# Designing a helical minibinder against a PadR-family regulator

The target is a DNA-binding transcriptional regulator of the PadR family, from Alphaproteobacteria. The site chosen on it poses a mixed problem: a greasy surface of tyrosines, prolines and a leucine, ringed by charges of both signs. A binder has to bury nonpolar side chains in the middle while matching each charge at the rim. Nothing described here has been made or tested in a laboratory; the structures and the binding outcomes are all computed.

Target sequence: MFAQGDLRFVVLKLISDKPSHGYEIIKAIEDRLAGAYSPSPGVVYPTLTLLEELGQIRVQEADGPRKLFAITPEGEAALDQNRGLVDTIFGRIAEINERHGGGPAPQIVRAMENLKMALRIRLSRGPLNADQVAAIASTLDDAAKAVEDS

Starting design, a 75-residue minibinder: GLTEEEVEEMRRQLRPPFREESREILSEYISEDSPEWDDRVDEYLDDFVDEMRELADEDEEEFEEMLREMERMLQ

Folding the sequences together gives this model.
């Protein structure tokens, strides 16, 4: 999806916009790409460590074991010195967002996540019997049909 | 919340894909032959697992989203 050095600037820019935890960076990238791409934790977390070692981000406050990253003056300078590249990268992100067929609007993404959570919560209460399985499957099939016809 | 047993299983399952996926980034500043390589992988993995543990206690919705990301790594 990104060239190796590009992800570093995406992450740095997102932290500049808002102090963030690692999981929030993964979510922010997925949202900006309208679900077309979600970066793996296996690339995001090493990227955060690299930025910290370069002095471009720092842990702003300890919130239990979770790190909240904030940009440093060095990080702001890195964004300014590379503004052309950063603008190009985010321009490509915007193009992918648009080309993804208007990949899921934020409202659709949120609705899908709410549906997934509802199912996980229901399954945590115990197994489904055949009638319950059929009812859930029918509801989902109807929704898929409605989406296709919209 | 996650039990300690679930946390240890999570670490065990995720370590190989974490090691593989971090290779390109980590190789930019240390050699793959470095004795520090696996310590760095463990650092990244621990950061992720720490967030999963906290989310499991504090924010079920975000935990479920991150669990999906974890499941993608295991495929």
């Amino acid at each position: 999806m990104f060239a190796q050095g590009d992800l570093r600037f995406v992450v740095l820019k997102l932290i500049s916009d808002k102090p963030s935890h690692g999981y929030e960076i993964i979510k922010a990238i997925e949202d900006r790409l309208a679900g077309a791409y979600s970066p793996s934790p296996g690339v995001v977390y090493p990227t955060l460590t690299l930025l910290e070692e370069l002095g471009q981000i720092r842990v702003q406050e300890a919130d239990g074991p979770r790190k909240l990253f904030a940009i440093t003056p060095e990080g702001e300078a890195a964004l300014d010195q590379n503004r052309g590249l950063v603008d190009t990268i985010f321009g490509r992100i915007a193009e992918i967002n648009e080309r993804h067929g208007g990949g899921p609007a934020p409202q659709i993404v949120r609705a899908m996540e709410n549906l997934k959570m509802a199912l996980r919560i229901r399954l945590s209460r115990g197994p489904l019997n055949a009638d319950q399985v059929a009812a859930i499957a029918s509801t989902l099939d109807d929704a898929a049909k409605a989406v296709e016809d919209s | 919340g996650l039990t300690e047993e679930e946390v240890e299983e999570m670490r065990r399952q995720l370590r190989p894909p974490f090691r593989e996926e971090s290779r390109e980034i980590l190789s930019e500043y240390i050699s793959e032959d470095s004795p520090e390589w696996d310590d760095r992988v463990d650092e990244y993995l621990d950061d992720f697992v720490d967030e999963m543990r906290e989310l499991a206690d504090e924010d079920e919705e975000e935990f479920e989203e991150m669990l999906r990301e974890m499941e993608r790594m295991l495929q």

The greasy part of the target comprises Y23, P41, Y45, P46 and L50. Around it lie K27, R66 and K67, which are positive, and E30 and E53, which are negative. The binder meets them with three helices. F18, I25 and Y29 come from helix 1, Y44, F48 and L55 from helix 2, and M66 and M73 from helix 3, with acidic residues scattered between them. This starting design is the first current lead.

## 1. R40L/E60K

R40, on helix 2, forms a salt bridge with the target's E53. E60, on helix 3, has no steady target contact.

The design scores level with the current lead, which stays. L40 still packs on E53 but cannot pair with its charge, and K60 touches nothing. The salt bridge may be worth little here, though the paired mutation clouds that reading.

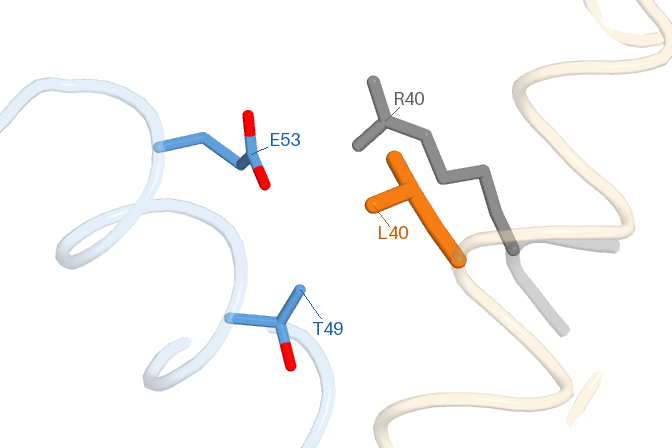
Close-up of R40L, with the old side chain in gray, the new one in orange and target residues T49 and E53 in blue. Each close-up shows one of several predicted models, with close polar atoms joined by dashes; some don't hold up in repeat predictions, and the text doesn't count them.

## 2. I25K/Y44L

I25 packs on the target's V43 and P46 from helix 1. Y44, on helix 2, packs on Y45, P46 and T49.

This is a poorer predicted binder, so the current lead stays. K25 reaches P46 and T47, while L44 keeps Y45 and P46 but loses T49. A likely reason is that both mutations weaken the greasy center, one by adding charge and the other by removing an aromatic ring.

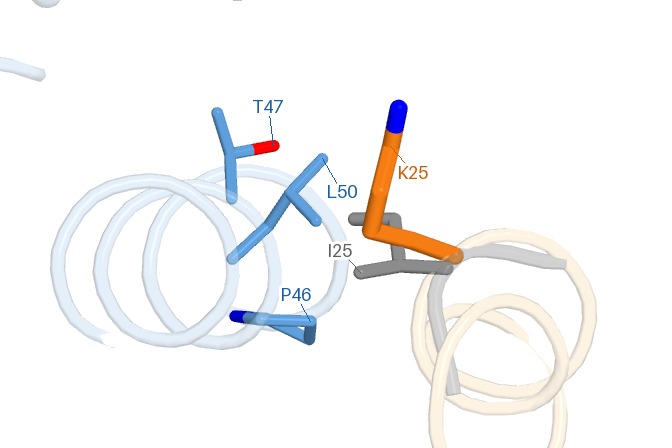
Close-up of I25K, with the old binder laid onto the new pose and target residues P46, T47 and L50 shown.

## 3. E43A/E60K/L67V/E69P

E43 sits near the target's E53, an unfavorable pairing of like charges. E60 and L67 have no steady target contact. E69, on helix 3, packs on I26 and P41 and hydrogen-bonds to S38, but lies close to E30.

By the score the design is inferior, and it is not carried forward. The binder shifts on the target, P69 now packs on N114 and M117, and M73 loses P41. Proline fits poorly inside a helix, which may contribute, but four mutations came together.

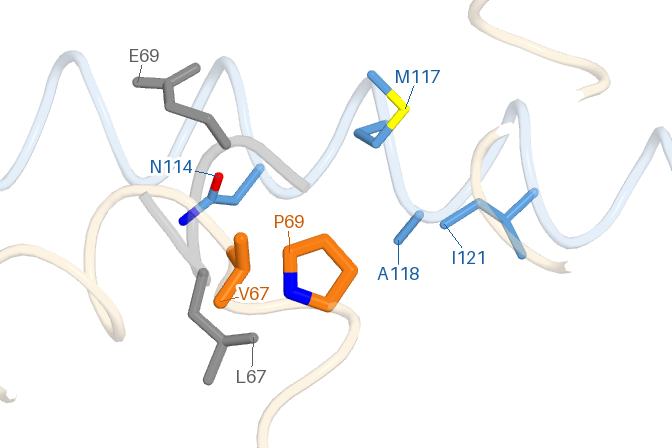
Close-up of E69P and L67V, with the old binder laid onto the new pose and target residues N114, M117, A118 and I121 shown.

## 4. E24Q/E28K/L55F/E62D

E24 packs on the target's Q4, and E28 only grazes it. L55 packs on Y23. E62 also packs on Y23 and forms a salt bridge with K27.

The design is a far poorer predicted binder, and the current lead stays. F55 covers both Y23 and R66, and D62 hydrogen-bonds to Y23 but gives up K27. E58 loses its salt bridge with R66 while E51 gains one. These exchanges do not explain so large a drop.

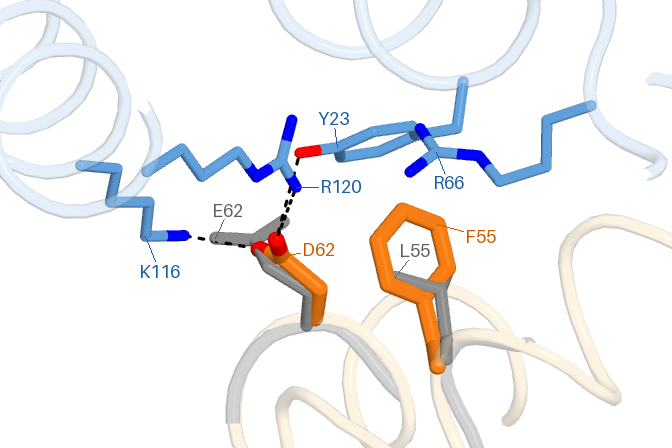
Close-up of E62D and L55F, with the old binder laid onto the new pose and target residues Y23, R66, K116 and R120 shown.

## 5. E61G/R68L

Both residues are on helix 3. E61 makes slight contact with the target's M117, and R68 sits near K116, where like charges meet.

The score hardly moves, and the current lead stays. Neither G61 nor L68 has a steady target contact. Probably little was at stake at either position.

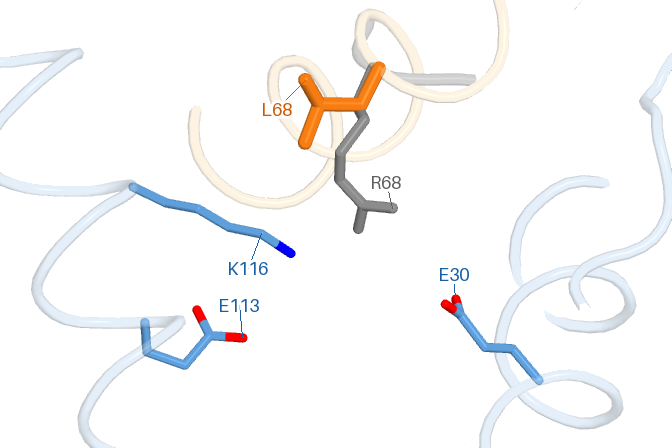
Close-up of R68L, with target residues E30, E113 and K116 shown.

## 6. S22D/F48H/E61R/R72K

S22 packs on the target's P46, and F48 packs on P41 and Y45. E61 makes slight contact with M117, as R72 does with E30 and S38.

By the score this design is far inferior, and it is dropped. The prediction does not settle on a reliable placement, so no new contacts can be read. Swapping F48 for a more polar histidine in a greasy pocket is a plausible cause, but it is not isolated.

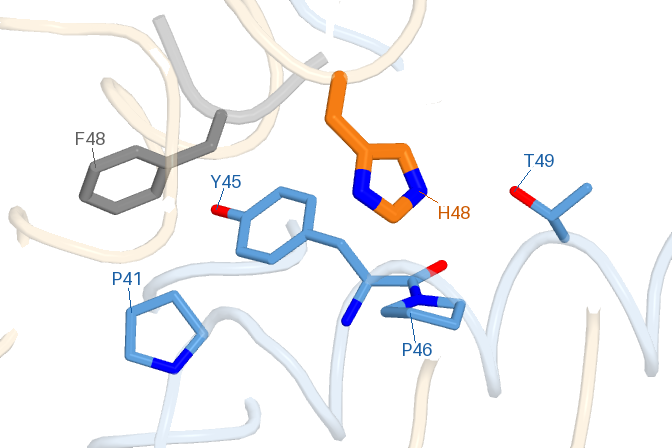
Close-up of F48H, with the variant laid onto the earlier design's pose and target residues P41, Y45, P46 and T49 shown.

## 7. F18Y/I25T/E28Q/E43M

F18 packs on the target's P41 and G42, and I25 on V43 and P46. E28 only grazes Q4, and E43 lies near E53.

The design is a much poorer predicted binder, and the current lead stays. Y18 keeps both of its contacts, T25 keeps only P46, Q28 is unchanged and M43 touches nothing steadily. The smaller, more polar T25 may fill the greasy center less well.

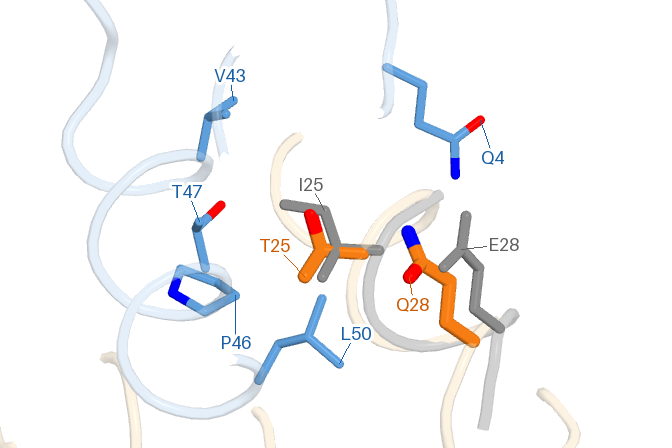
Close-up of I25T and E28Q, with the old binder laid onto the new pose and target residues Q4, V43, P46, T47 and L50 shown.

## 8. D47Y/E69L

D47 packs on the target's Y45 and K67 and forms a salt bridge with K67. E69 packs on I26 and P41, hydrogen-bonds to S38 and sits near E30.

The result is a tie, and the current lead stays. Y47 holds Y45 and K67 and adds F69; L69 keeps only I26. Added aromatic packing may offset the lost charge pairing.

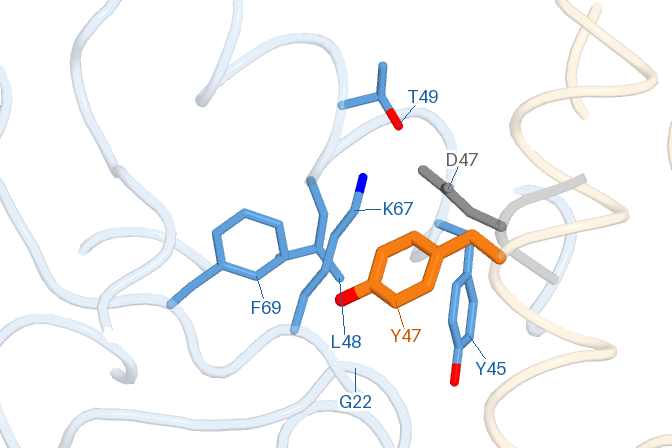
Close-up of D47Y, with target residues G22, Y45, L48, T49, K67 and F69 shown.

## 9. E24D/I25L/L55N/E69L

E24 packs on the target's Q4, I25 on V43 and P46, and L55 on Y23. E69 has the contacts described in the previous design.

This is a better predicted binder and becomes the current lead, with all four mutations carried forward. L25 packs on P46, T47 and L50, N55 hydrogen-bonds to R66, and L69 packs on Y23, I26 and P41. D24 bonds to Q4 through its backbone. E62 and E65 lose their salt bridges with K27. L69 probably helps by replacing a charge near E30 with a nonpolar side chain, but the gain belongs to the set.

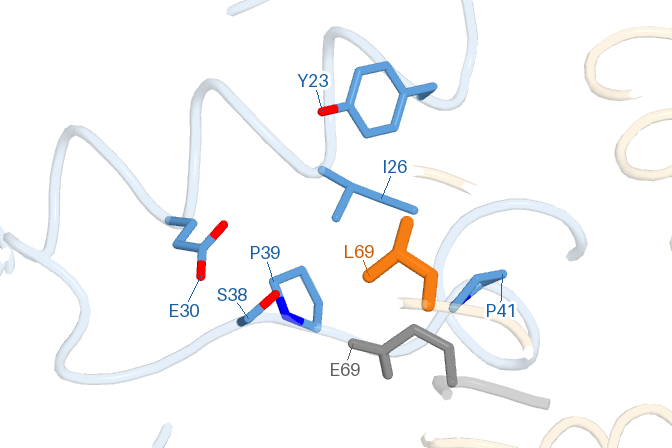
Close-up of E69L, with target residues Y23, I26, E30, S38, P39 and P41 shown.

## 10. Y44W/E65Y

Y44 packs on the target's Y45, P46 and T49. E65, on helix 3, now packs on Y23.

The design is superior by the score and replaces the current lead. W44 packs on Y45 and P46 and hydrogen-bonds to T49; Y65 packs on K27 and hydrogen-bonds to E30. F18 also gains Y45. Both new side chains combine an aromatic surface with a polar group, which suits this mixed site, though their shares cannot be separated.

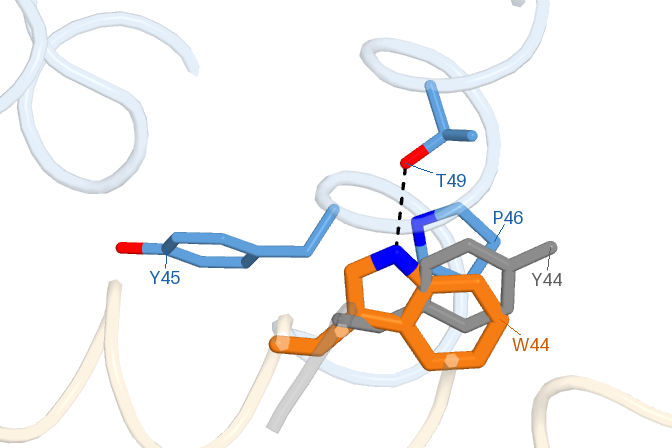
Close-up of Y44W, with target residues Y45, P46 and T49 shown.

## 11. E21T/W44I/D47Y/E58Y

E21 hydrogen-bonds to the target's S40 and the backbone of G42. W44 and D47 are as described above, and E58 forms a salt bridge with R66.

By the score the design is inferior, and the current lead stays. T21 loses S40, I44 keeps its packing without the hydrogen bond, and Y47 gains F69 but gives up its charge pairing. Y58 touches nothing steadily. Losing acids opposite R66 and K67 may hurt.

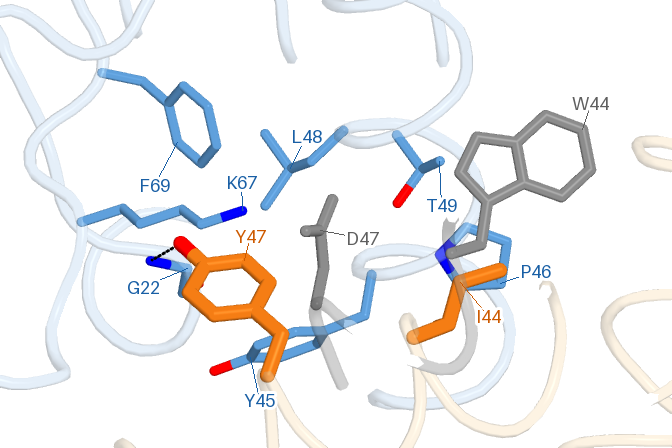
Close-up of D47Y and W44I, with target residues G22, Y45, P46, L48, T49, K67 and F69 shown.

## 12. E43Q/W44Y/N55L/E62D

E43 now forms a salt bridge with the target's K67. W44 has its contacts with Y45, P46 and T49. N55 hydrogen-bonds to Y23 and R66, and E62 packs on Y23 and pairs with K27.

The design matches the current lead without replacing it. Q43 only grazes T49 and K67, Y44 packs on the same three residues as W44, L55 keeps Y23, and D62 keeps its salt bridge. Tyrosine appears a workable aromatic substitute at 44.

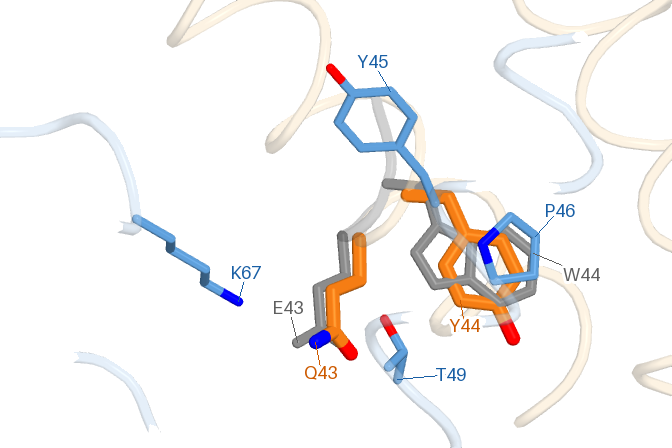
Close-up of W44Y and E43Q, with the old binder laid onto the new pose and target residues Y45, P46, T49 and K67 shown.

## 13. R12E/L25F/E43Q/D47Y

R12 has no steady target contact. L25 packs on the target's P46, while E43 and D47 both form salt bridges with K67.

This is a poorer predicted binder, and the current lead stays. F25 packs on Q4, L7 and V43 instead of P46, Q43 only grazes T49, and Y47 packs on Y45, K67 and F69. E12 remains without contact. Both acids facing K67 are gone, a likely cost.

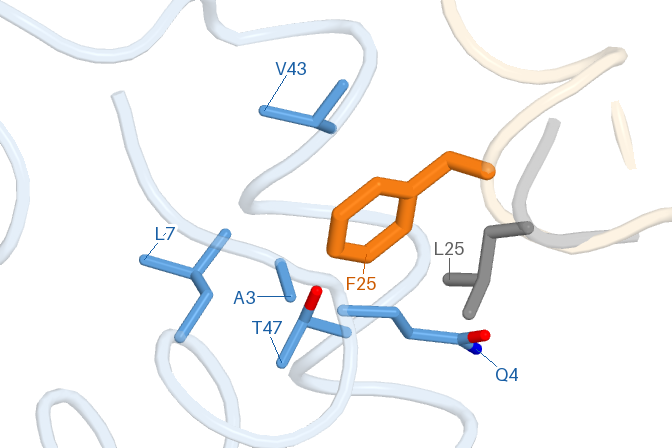
Close-up of L25F, with the old binder laid onto the new pose and target residues A3, Q4, L7, V43 and T47 shown.

## 14. Y29K/N55Q/Y65L/L69M

Y29 packs on the target's L50, and N55 bonds to Y23 and R66. Y65 packs on K27 and bonds to E30, while L69 packs on I26 and P41.

The design falls far behind by the score, and the current lead stays. The binder shifts, and none of the four new side chains keeps a steady target contact. Placing a charged lysine where Y29 met a leucine is one plausible cause among four.

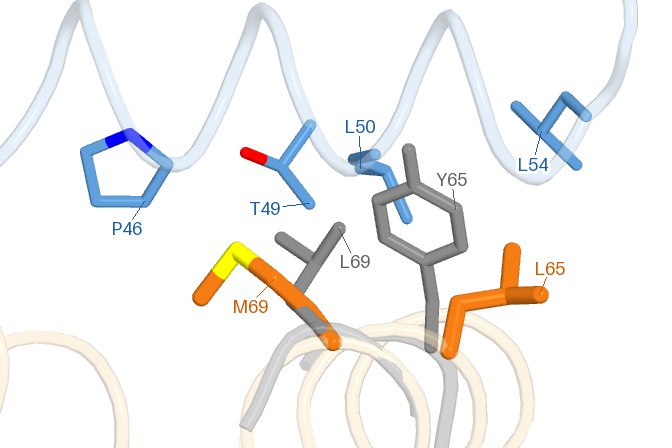
Close-up of Y65L and L69M, with the old binder laid onto the new pose and target residues P46, T49, L50 and L54 shown.

## 15. I30V/W44Y/E51D/N55L

I30, in a loop, has no steady target contact. E51 hydrogen-bonds to the target's Y45 and to the backbone of G22 and Y23. W44 and N55 have the contacts already given.

The score is essentially unchanged, and the current lead stays. D51 keeps its bond to Y45 but loses those to the backbone, Y44 packs on Y45, P46 and T49, and L55 holds Y23. V30 still touches nothing. The substitutes preserve acidity at 51 and aromaticity at 44, which may be why the score holds.

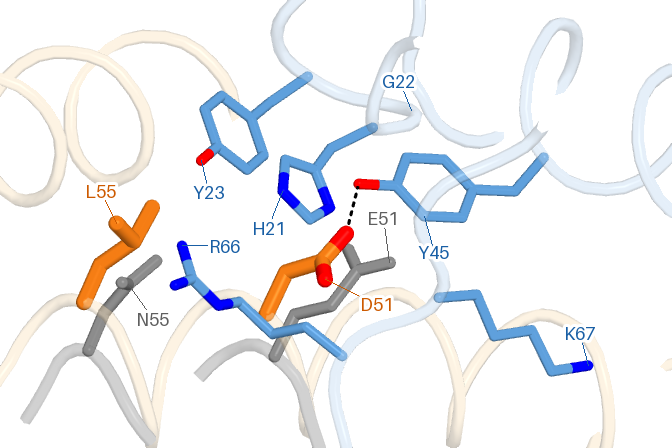
Close-up of E51D and N55L, with target residues H21, G22, Y23, Y45, R66 and K67 shown.

## 16. N55P/E62D

N55 bonds to the target's Y23 and R66 and packs on Y23. E62 packs on Y23 and pairs with K27.

The design is a far poorer predicted binder, and the current lead stays. D62 keeps its salt bridge, but P55 only grazes R66, and E58 loses its salt bridge there. Proline tends to disrupt helices, and E62D also appeared in a design that tied, so N55P is the likelier culprit.

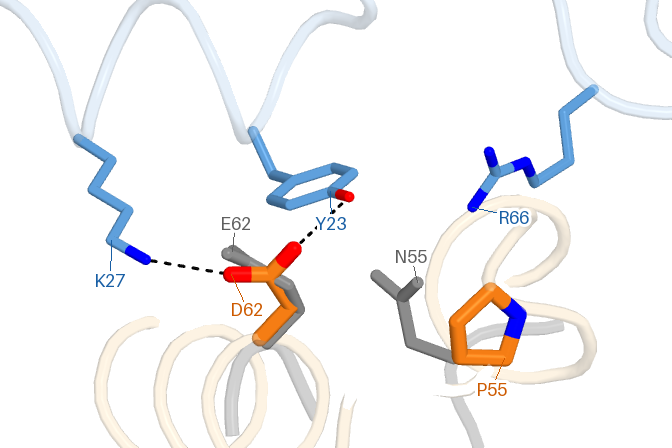
Close-up of E62D and N55P, with the old binder laid onto the new pose and target residues Y23, K27 and R66 shown.

## 17. E21L/E43A/W44L/Y65E

E21 bonds to the target's S40 and G42, and E43 pairs with K67. W44 and Y65 have the contacts gained when they were introduced.

By the score the design is far inferior, and the current lead stays. L21 keeps only packing on G42, A43 touches nothing steadily, L44 loses Y45, and E65 only grazes R110. Polar and aromatic contacts disappear together, a likely but unapportioned cause.

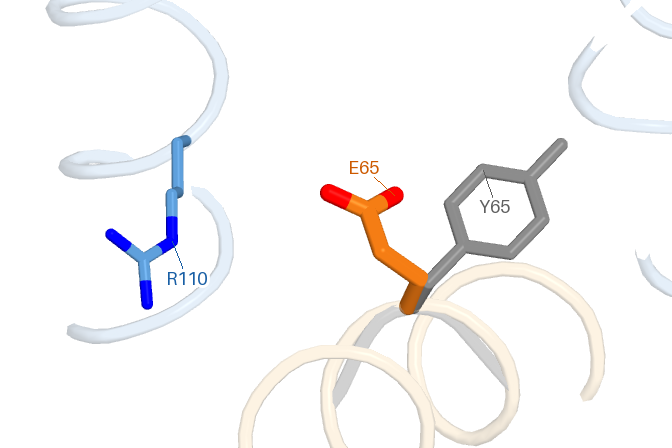
Close-up of Y65E, with the old binder laid onto the new pose and target residue R110 shown.

## The final design

The best design overall is the one from section 10. It differs from the start by E24D, I25L, Y44W, L55N, E65Y and E69L, and it is a better predicted binder than the start.

Final design: GLTEEEVEEMRRQLRPPFREESRDLLSEYISEDSPEWDDRVDEWLDDFVDEMRENADEDEEEFEYMLRLMERMLQ

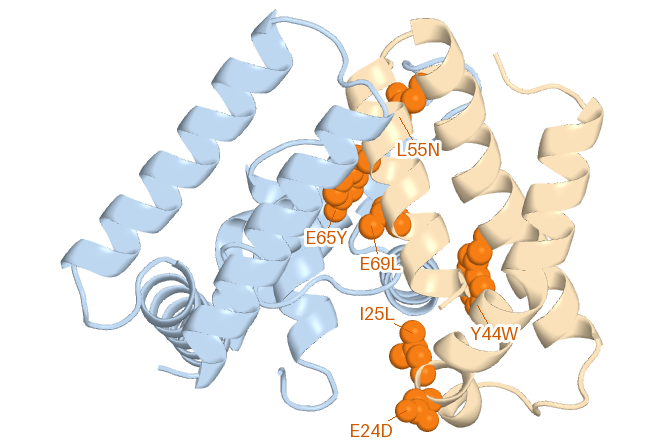
The whole final complex, with the target in pale blue, the binder in pale orange and the side chains that differ from the start as orange spheres.

## What this target wants from a binder

The predictions favor a nonpolar center. Position 25 suits leucine: lysine, threonine and phenylalanine all appear in designs that score worse. Position 44 wants an aromatic that can pack on target Y45 and P46. Tryptophan and tyrosine both serve, while leucine and isoleucine appear only in losing designs. F18, Y29 and F48 are best left alone, since their replacements occur only in poor designs, though never by themselves.

Around that center, the predictions favor acids facing the target's positive charges: E58 toward R66, E62 toward K27, and E43 and D47 toward K67. These positions tolerate some change, as E43Q, E62D and D47Y each appear in a tied design. E21 suits S40 and G42, and both of its replacements coincide with losses.

On helix 3, tyrosine at 65 and leucine at 69 belong to the best design, and moving away from either coincides with large drops. Position 55 accepts asparagine or leucine but probably not proline. Above all, avoid proline within the helices, charge in the greasy center, and the loss of several rim contacts at once. Most mutations were tested in groups, so these preferences are best checked one at a time.